# Mutating an antibody Fv against transcription elongation factor 1 homolog

The surface this antibody covers on transcription elongation factor 1 homolog, from Apocrita, centres on a strand that mixes acidic and hydrophobic side chains, flanked by a loop and a C-terminal helix. All structures and binding outcomes here are computed, and none has been measured.

Target sequence: MGRRKSKRKPPIKRKAIQPLDTQFNCPFCNHEKSCDVKMDKSRNTAKITCRVCLEDFQTTVNLLSEPLDVYNDWIDACENAN

Starting Fv: VH: QVQLVQSGAEVKKPGSSVKVSCKASGYTSTSNNLHWVRQAPGQGLEWIGVINSDIDQTAYNQKFKGRATITADKSTSTAYMELSSLRSEDTAVYYCARKSDSGRTPIPIFAVWGQGTLVTVSS VL: QIQLTQSPSSLSASVGDRVTITCSASSSVSDVYWYQQKPGKAPKAWIYKTSNLESGVPSRFSGSGSGTDYTLTISSLQPEDFATYYCQQRLYYPLTFGGGTKVEIK

A model of the two together, with the target as the first chain:
């Protein structure tokens, strides 16, 4: 059972620490992976926002909800707006 | 329902600045985007820019870059648009606008408008 | 930036006439959005995503189009339809509006 107390290399800067399934294409401004999800599971809310056109959408979530679920809610709401 | 109430009309001299306010009243909005649009007398609509106050980000029409500044104060539910170095061509009604105040209407058409603020720039 | 050219810039028509307003984009846009504005008032959202009527918009209004060419049609013009109509694109910043089409009733 090995334990390492390594000091050999400083941590390298990590890029894109979020999984790819947490960044999504904007349904309005045609920019790829411009939409990010912010979840507040203690309040059962989430908001998705495009960094480029700044459009957003809020929906309800639970403890099992994932960022993809929020994005799909937005897409569904856009398709069902009526 | 959310209403947008703007500050009153202003008369300004060329070279000065104007700051128009837009206060959201009624229920707290679930959307944080607020756009600014102007309309010169007898003319069409011209987009100035947008703020998303939740992420504190702005985007501007390049025509106004360097002259327009859009800010928001979440504690008072008020947004501001400041236009500097005014000239007679800036005479217009200035509107704040946003999409509907509900998660049930996700489409970003400007469904809610302020009443407009006339800014007159004259010597 | 995307230029939207509306045609005609103004028109006069009789009650009951069919009216067609065009909006032509300088490059392909995915959808246009239409607003109705009456004198002295802020614009009202009218048609979203090319063909979908906002709540309260009479069924005599319709929208269509794709790519660069879009239309707003009033199938039977009514006196309350006197207004200026603006198209808008939202695909690319800056957001841009058409120059407007003023509809007058004879």
């Amino acid at each position: 059972m090995g334990r390492r107390k390594s000091k050999r290399k400083p941590p390298i800067k990590r890029k894109a620490i979020q999984p790819l399934d947490t960044q999504f294409n904007c349904p309005f401004c045609n920019h790829e992976k411009s939409c990010d999800v912010k979840m507040d599971k203690s309040r059962n809310t989430a908001k998705i926002t495009c960094r480029v056109c700044l459009e957003d959408f809020q929906t309800t979530v639970n403890l099992l909800s994932e960022p993809l679920d929020v994005y799909n809610d937005w897409i569904d709401a856009c398709e069902n707006a009526n | 329902q959310v209403q947008l109430v703007q500050s009153g009309a202003e008369v300004k001299k060329p070279g000065s600045s104007v700051k128009v306010s837009c206060k959201a009243s009624g229920y707290t909005s679930t959307s944080n985007n607020l756009h600014w649009v102007r309309q010169a007398p007898g003319q069409g609509l011209e987009w100035i820019g947008v703020i998303n106050s939740d992420i504190d980000q702005t985007a501007y029409n390049q025509k106004f870059k360097g002259r327009a500044t859009i800010t928001a104060d979440k504690s008072t539910s008020t947004a501001y648009m400041e236009l500097s170095s005014l000239r007679s061509e800036d005479t217009a009604v200035y509107y704040c606008a946003r999409k509907s105040d509900s998660g049930r209407t996700p489409i970003p058409i400007f469904a809610v408008w302020g009443q407009g603020t006339l800014v007159t720039v004259s010597s | 930036q995307i230029q939207l050219t509306q045609s005609p810039s103004s028109l006069s028509a009789s009650v009951g006439d069919r009216v067609t307003i065009t909006c032509s984009a300088s490059s392909s846009v995915s959808d246009v959005y239409w607003y109705q504005q009456k004198p002295g008032k802020a614009p009202k959202a009218w048609i979203y995503k090319t063909s979908n009527l906002e709540s309260g918009v009479p069924s005599r209004f319709s929208g269509s189009g794709s790519g660069t060419d879009y239309t707003l049609t009033i199938s039977s013009l009514q006196p309350e339809d006197f207004a200026t109509y603006y198209c808008q694109q939202r695909l690319y910043y800056p957001l841009t509006f058409g120059g407007g089409t003023k509809v007058e009733i004879k």

H: and L: mark the antibody's heavy and light chains, and residues without a prefix belong to the target. Numbering runs sequentially along each chain, not by an antibody scheme.

## H:Ile107Thr, H:Pro108Arg and L:Leu91Tyr

Combining H:Ile107Thr, H:Pro108Arg and L:Leu91Tyr gives a much poorer predicted binder than the starting Fv, which remains the current lead. Originally, H:Ile107 rests against Phe28, Cys78 and Ala81, H:Pro108 against Phe28 and Glu55, and L:Leu91 against Cys29 and Asn30. The variant cannot be placed reliably. Polar groups may suit this largely hydrophobic patch badly, but no single mutation can be blamed.

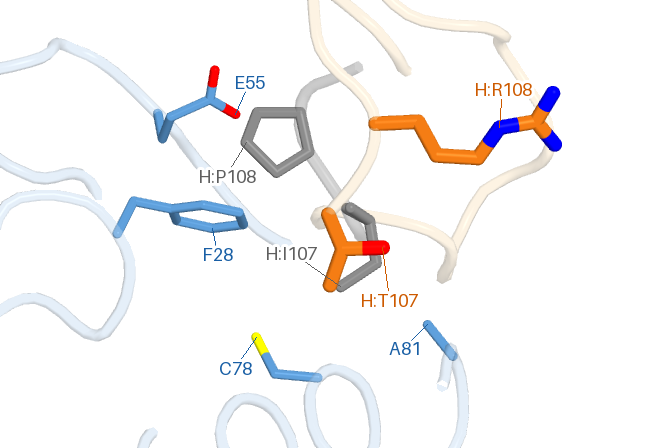
H:Ile107Thr and H:Pro108Arg, with old side chains in gray, new ones in orange, and target residues Phe28, Glu55, Cys78 and Ala81 in blue. Here and below, any dashes link polar atoms that lie close in one sampled model; the text counts only contacts that most of the models share.

## H:Asn32Gly and H:His35Asp

The CDR-H1 variant with H:Asn32Gly and H:His35Asp is a far poorer predicted binder. In the current lead, the H:Asn32 backbone hydrogen-bonds to Asp56 and H:His35 grazes Glu55. The new binding geometry is uncertain, though glycine could loosen the loop and aspartate could repel Glu55.

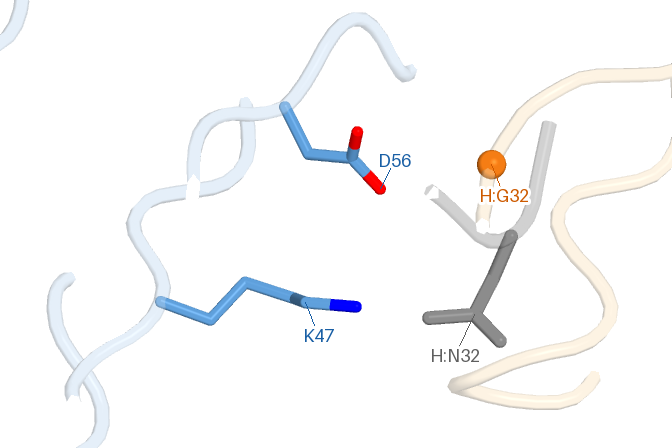
H:Asn32Gly beside Lys47 and Asp56.

## H:Val50Leu

On its own, H:Val50Leu makes a poorer predicted binder. This CDR-H2 valine only brushes Leu54, and the leucine variant yields no dependable model of the complex. A longer side chain may crowd its neighbours, but the contacts do not establish that.

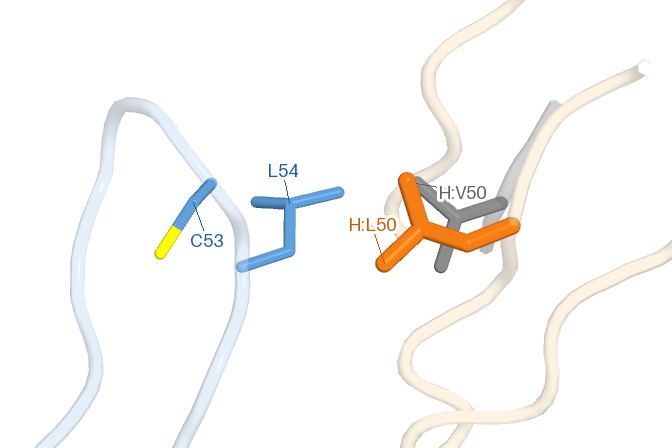
H:Val50Leu near Cys53 and Leu54.

## H:Asn32Thr and H:Gly103Tyr

With H:Asn32Thr and H:Gly103Tyr, the Fv is a much better predicted binder and becomes the current lead. H:Thr32 hydrogen-bonds to Asp56 through its side chain, where asparagine uses its backbone. In CDR-H3, a glycine that hardly reaches Phe57 and Gln58 gives way to a tyrosine that lies along Gln58 and Thr59 and hydrogen-bonds to Thr60.

Nearby, H:Ser102 gains a backbone pairing with Gln58, and a backbone bond to Lys47 shifts from H:Thr30 to H:Ser31. The H:Ser31 bond to Asp56 and the H:Lys99 salt bridge to Glu55 disappear. Fuller coverage of the strand plausibly outweighs these losses, although the credit belongs to the pair.

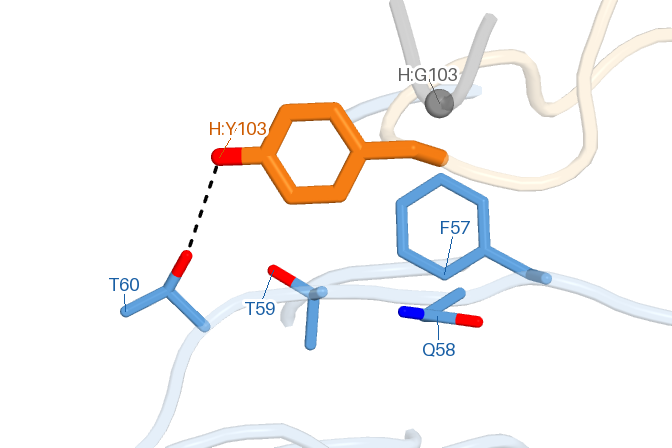
H:Gly103Tyr with Phe57, Gln58, Thr59 and Thr60.

## H:Thr58Ile, L:Tyr48Arg and L:Tyr93Gly

Adding H:Thr58Ile, L:Tyr48Arg and L:Tyr93Gly produces a better predicted binder, so all three carry forward. Either residue at H:58 just skims Leu54. The framework residue L:Tyr48 packs against Ala81 and bonds to its backbone, whereas arginine makes only glancing contact here. Removing L:Tyr93 gives up packing and a hydrogen bond at Cys53.

In exchange, L:Leu91 forms a backbone-to-backbone bond with Asn30, and L:Tyr92 settles against the same residue. Glycine may let CDR-L3 fit this target loop more closely, but its effect is not isolated.

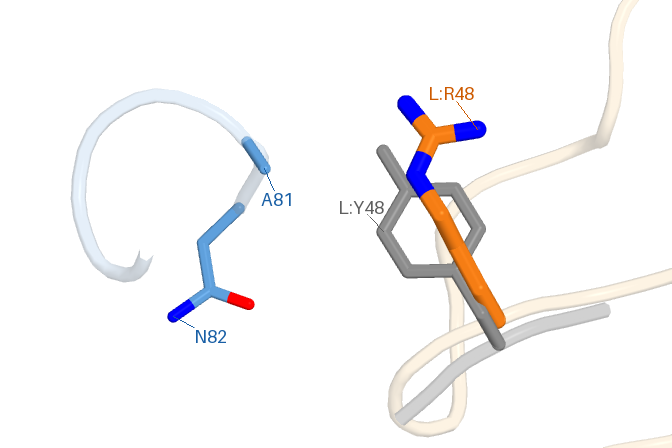
L:Tyr48Arg near Ala81 and Asn82.

## H:Thr32Asn, H:Asn33Ser and H:Asp54Trp

Together, H:Thr32Asn, H:Asn33Ser and H:Asp54Trp leave predicted binding about the same, and the current lead stays. H:Asn32 bonds to Lys47 and returns to using its backbone for Asp56. H:Ser33 keeps a bond to the Leu54 backbone but drops the one to Glu55. Tryptophan packs against Lys38 and Lys47, removing both the aspartate's salt bridge to Lys47 and its like-charge approach to Asp56. H:Lys99 also loses its Asp56 salt bridge, so gains and losses may cancel.

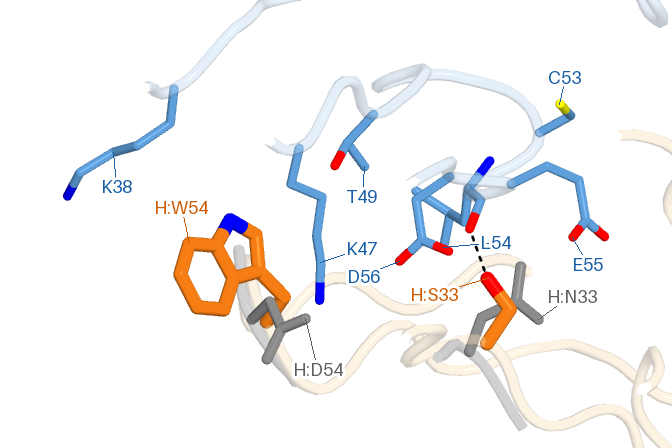
H:Asn33Ser and H:Asp54Trp with target residues including Lys38, Lys47, Leu54, Glu55 and Asp56.

## L:Asn52Asp

L:Asn52Asp gives a comparable predicted binder and is not kept. This CDR-L2 position still lies against Asn82 but no longer hydrogen-bonds to it, and the L:Leu91 and L:Tyr92 contacts with Asn30 lapse. These peripheral contacts therefore seem dispensable here.

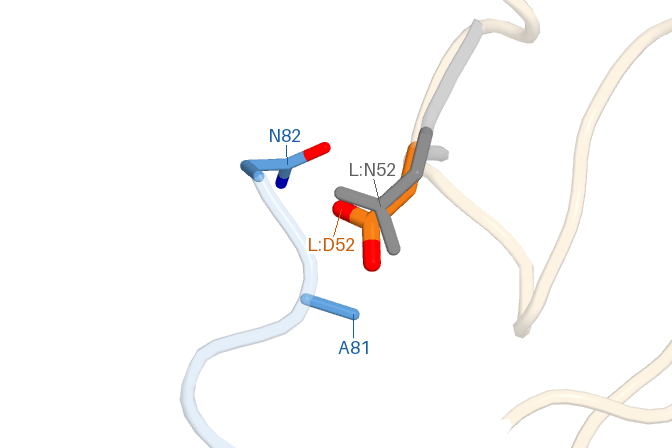
L:Asn52Asp beside Ala81 and Asn82.

## H:Pro108His

The single mutation H:Pro108His makes a far poorer predicted binder. Proline sits against Phe28 and Glu55, while histidine leaves the complex without a trustworthy pose. The compact proline ring probably both fits this spot and restrains CDR-H3, which would also fit the earlier result involving arginine.

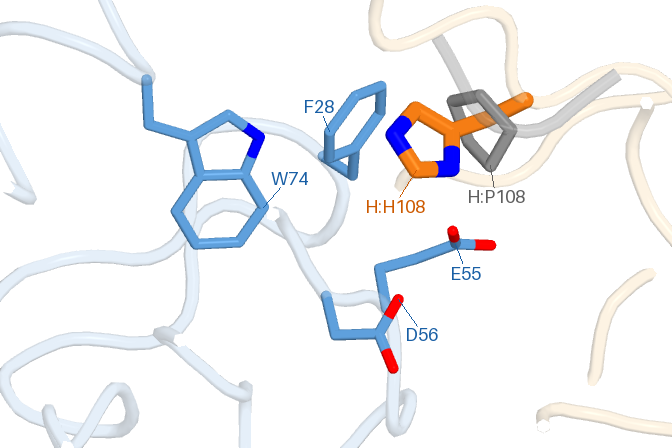
H:Pro108His among Phe28, Glu55, Asp56 and Trp74.

## H:Ser102Tyr

Predicted binding hardly moves with H:Ser102Tyr, so serine stays. The tyrosine finds no lasting target contact, and both H:102 and H:Arg104 lose their backbone pairing with Gln58. A new bond from H:Tyr103 to the Thr60 backbone may compensate.

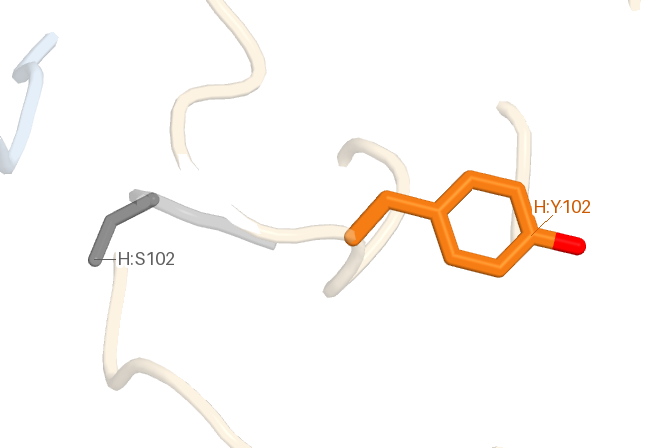
H:Ser102Tyr with the previous binder superimposed on the new pose, and no target residue near enough to draw.

## H:Val50Ala, H:Asn52His and H:Pro106Ile

The variant carrying H:Val50Ala, H:Asn52His and H:Pro106Ile is a much poorer predicted binder. In the current lead, H:Val50 and H:Asn52 pack against Leu54, and the asparagine bonds to Asp56 and the Leu54 backbone. H:Pro106 nestles against Phe57, Ala77 and Cys78, with its backbone bonded to Trp74. No reliable pose emerges for the variant, so the cost could arise at either site or both.

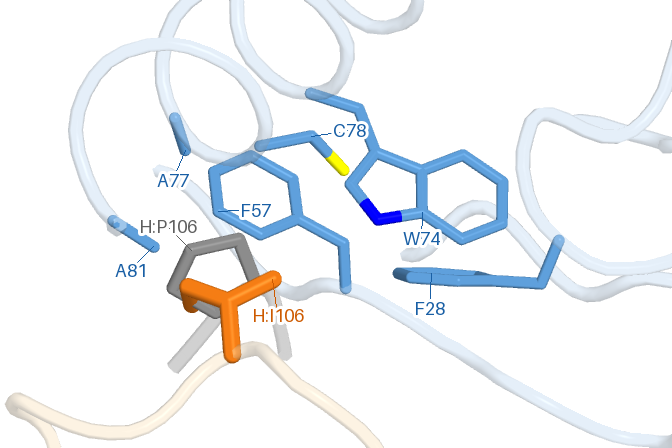
H:Pro106Ile with Phe28, Phe57, Trp74, Ala77, Cys78 and Ala81.

## H:Ile51Met, H:Ser102Tyr and H:Arg104His

Introducing H:Ile51Met, H:Ser102Tyr and H:Arg104His yields a far poorer predicted binder. Histidine preserves the arginine's packing against Phe57 and Thr59, but loses its Asp73 salt bridge, Thr59 hydrogen bond and Gln58 backbone pairing. H:Met51 gives up a marginal touch on Leu54, and H:Tyr102 again has no steady partner. Since H:Ser102Tyr alone is tolerated, losing the arginine is the likeliest cause, although methionine or the combination could contribute.

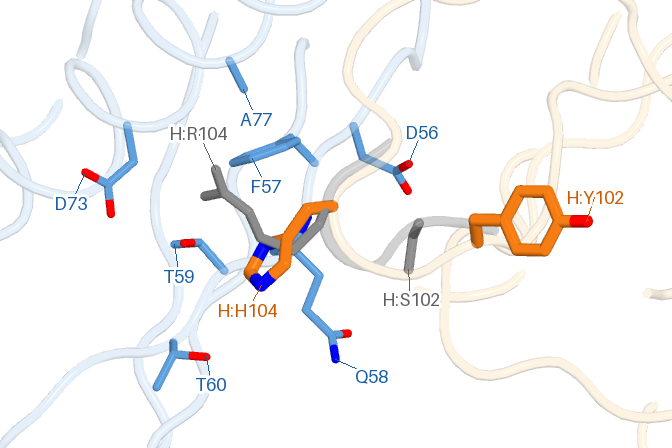
H:Arg104His and H:Ser102Tyr with target residues including Phe57, Gln58, Thr59 and Asp73.

## H:Lys99Arg, L:Tyr33Leu and L:Tyr92Asn

H:Lys99Arg, L:Tyr33Leu and L:Tyr92Asn together make the Fv a much poorer predicted binder. Arginine keeps the lysine's bond to the Asp56 backbone and adds packing against Phe28, but the salt bridge moves from Asp56 to Glu55. L:Leu33 loses a faint Phe28 contact, and L:Asn92 trades Asn30 packing for a backbone bond with Cys29.

Elsewhere, H:Ser31 loses its backbone bond to Lys47, H:Thr32 its bond to Asp56, and H:Ile55 its packing against Thr49. The new contacts apparently cannot repay this disruption of the heavy-chain interface.

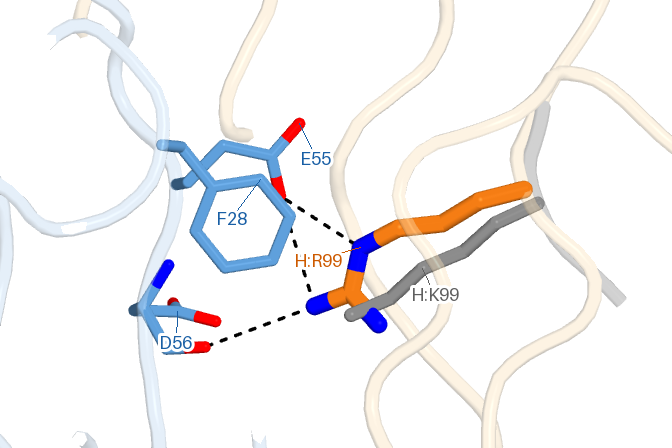
H:Lys99Arg near Phe28, Glu55 and Asp56, with the previous binder superimposed on the new pose.

## H:Asn33Ser

Taken alone, H:Asn33Ser gives a better predicted binder, which becomes the current lead. Asparagine bonds to both Glu55 and the Leu54 backbone, while serine here keeps only the Glu55 bond. The contacts do not explain the gain, though a smaller polar group may fit with less strain. Its earlier companions, H:Thr32Asn and H:Asp54Trp, may mask the benefit.

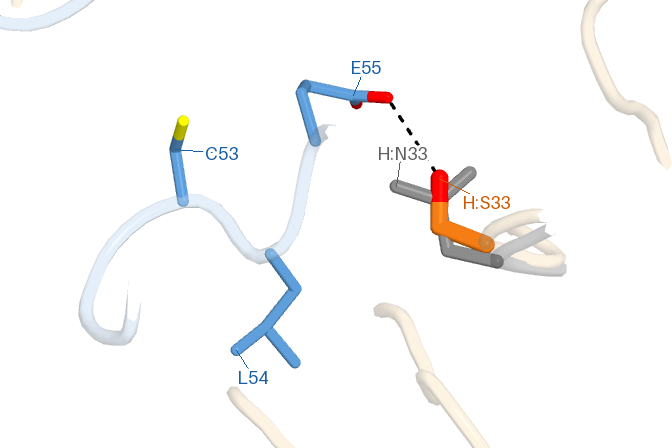
H:Asn33Ser beside Cys53, Leu54 and Glu55.

## H:Tyr103Phe and L:Tyr92Met

Pairing H:Tyr103Phe with L:Tyr92Met gives about as good a predicted binder, and neither is adopted. Phenylalanine cannot hydrogen-bond to Thr60, but packs against it and Thr45 as well as Gln58 and Thr59. Methionine loses the Asn30 contact, and backbone pairings with Gln58 and Asn30 also go. This suggests that the ring at H:103 matters more than its hydroxyl.

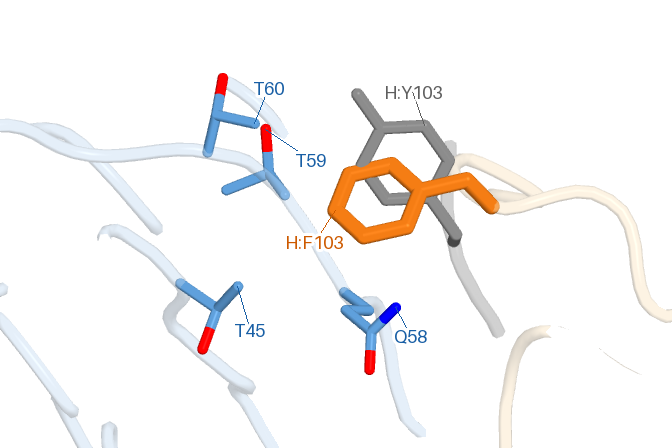
H:Tyr103Phe with Thr45, Gln58, Thr59 and Thr60.

## H:Thr32Leu

With H:Thr32Leu, the variant is a poorer predicted binder, so threonine stays. Leucine has no hydroxyl to bond with Asp56 and scarcely contacts it, while H:Thr30 loses its packing against Gln58. H:Ser102 picks up a bond to Asp56, which apparently does not make up the difference.

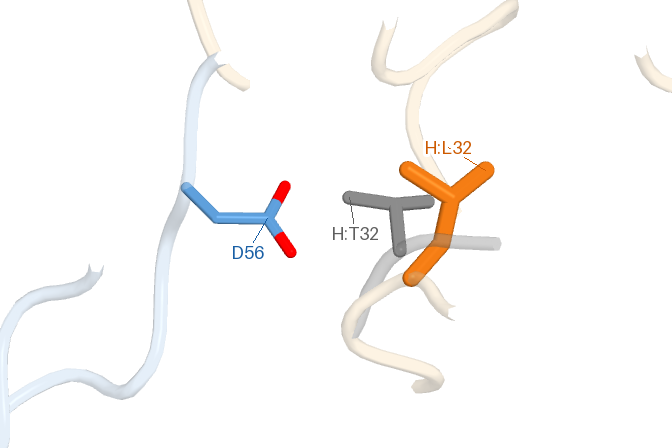
H:Thr32Leu next to Asp56.

## The resulting Fv and what the target wants

The best design carries H:Asn32Thr, H:Asn33Ser, H:Thr58Ile, H:Gly103Tyr, L:Tyr48Arg and L:Tyr93Gly. It is a much better predicted binder than the start, with a confidently modelled interface.

Final Fv: VH: QVQLVQSGAEVKKPGSSVKVSCKASGYTSTSTSLHWVRQAPGQGLEWIGVINSDIDQIAYNQKFKGRATITADKSTSTAYMELSSLRSEDTAVYYCARKSDSYRTPIPIFAVWGQGTLVTVSS VL: QIQLTQSPSSLSASVGDRVTITCSASSSVSDVYWYQQKPGKAPKAWIRKTSNLESGVPSRFSGSGSGTDYTLTISSLQPEDFATYYCQQRLYGPLTFGGGTKVEIK

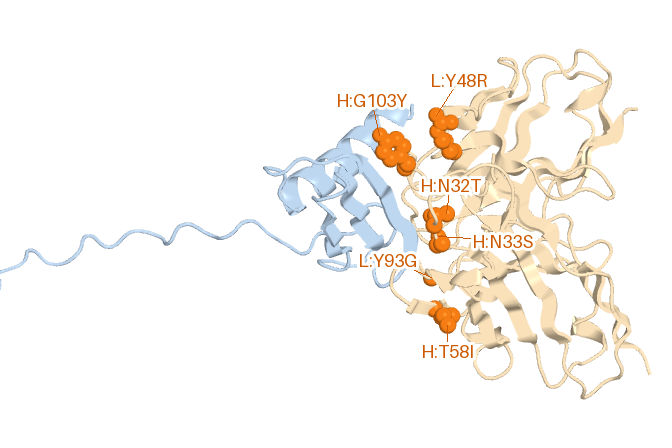
The whole final complex, with the target in pale blue, the binder in pale orange, and side chains that differ from the start as orange spheres.

Around Glu55 and Asp56, the predictions favor small hydroxyl side chains at H:32 and H:33, supported by hydrogen bonds from H:His35 and H:Asn52 and positive charges at H:Lys99 and L:Arg90. Farther along the strand, they favor an aromatic ring at H:103 and an arginine at H:104 that reaches Asp73. The hydrophobic patch spanning Phe28, Phe57 and the helix is best served, among these variants, by H:Pro106, H:Ile107 and H:Pro108.

There appears to be room for variation at H:102 and at the light-chain rim, including L:48, L:52 and L:93. Single mutations argue against leucine at H:32 or H:50 and especially histidine at H:108. Less certainly, because the evidence comes from combined mutations, the predictions also disfavor adding an acid beside Glu55, putting polar groups against the hydrophobic patch, or replacing H:Lys99 or H:Arg104.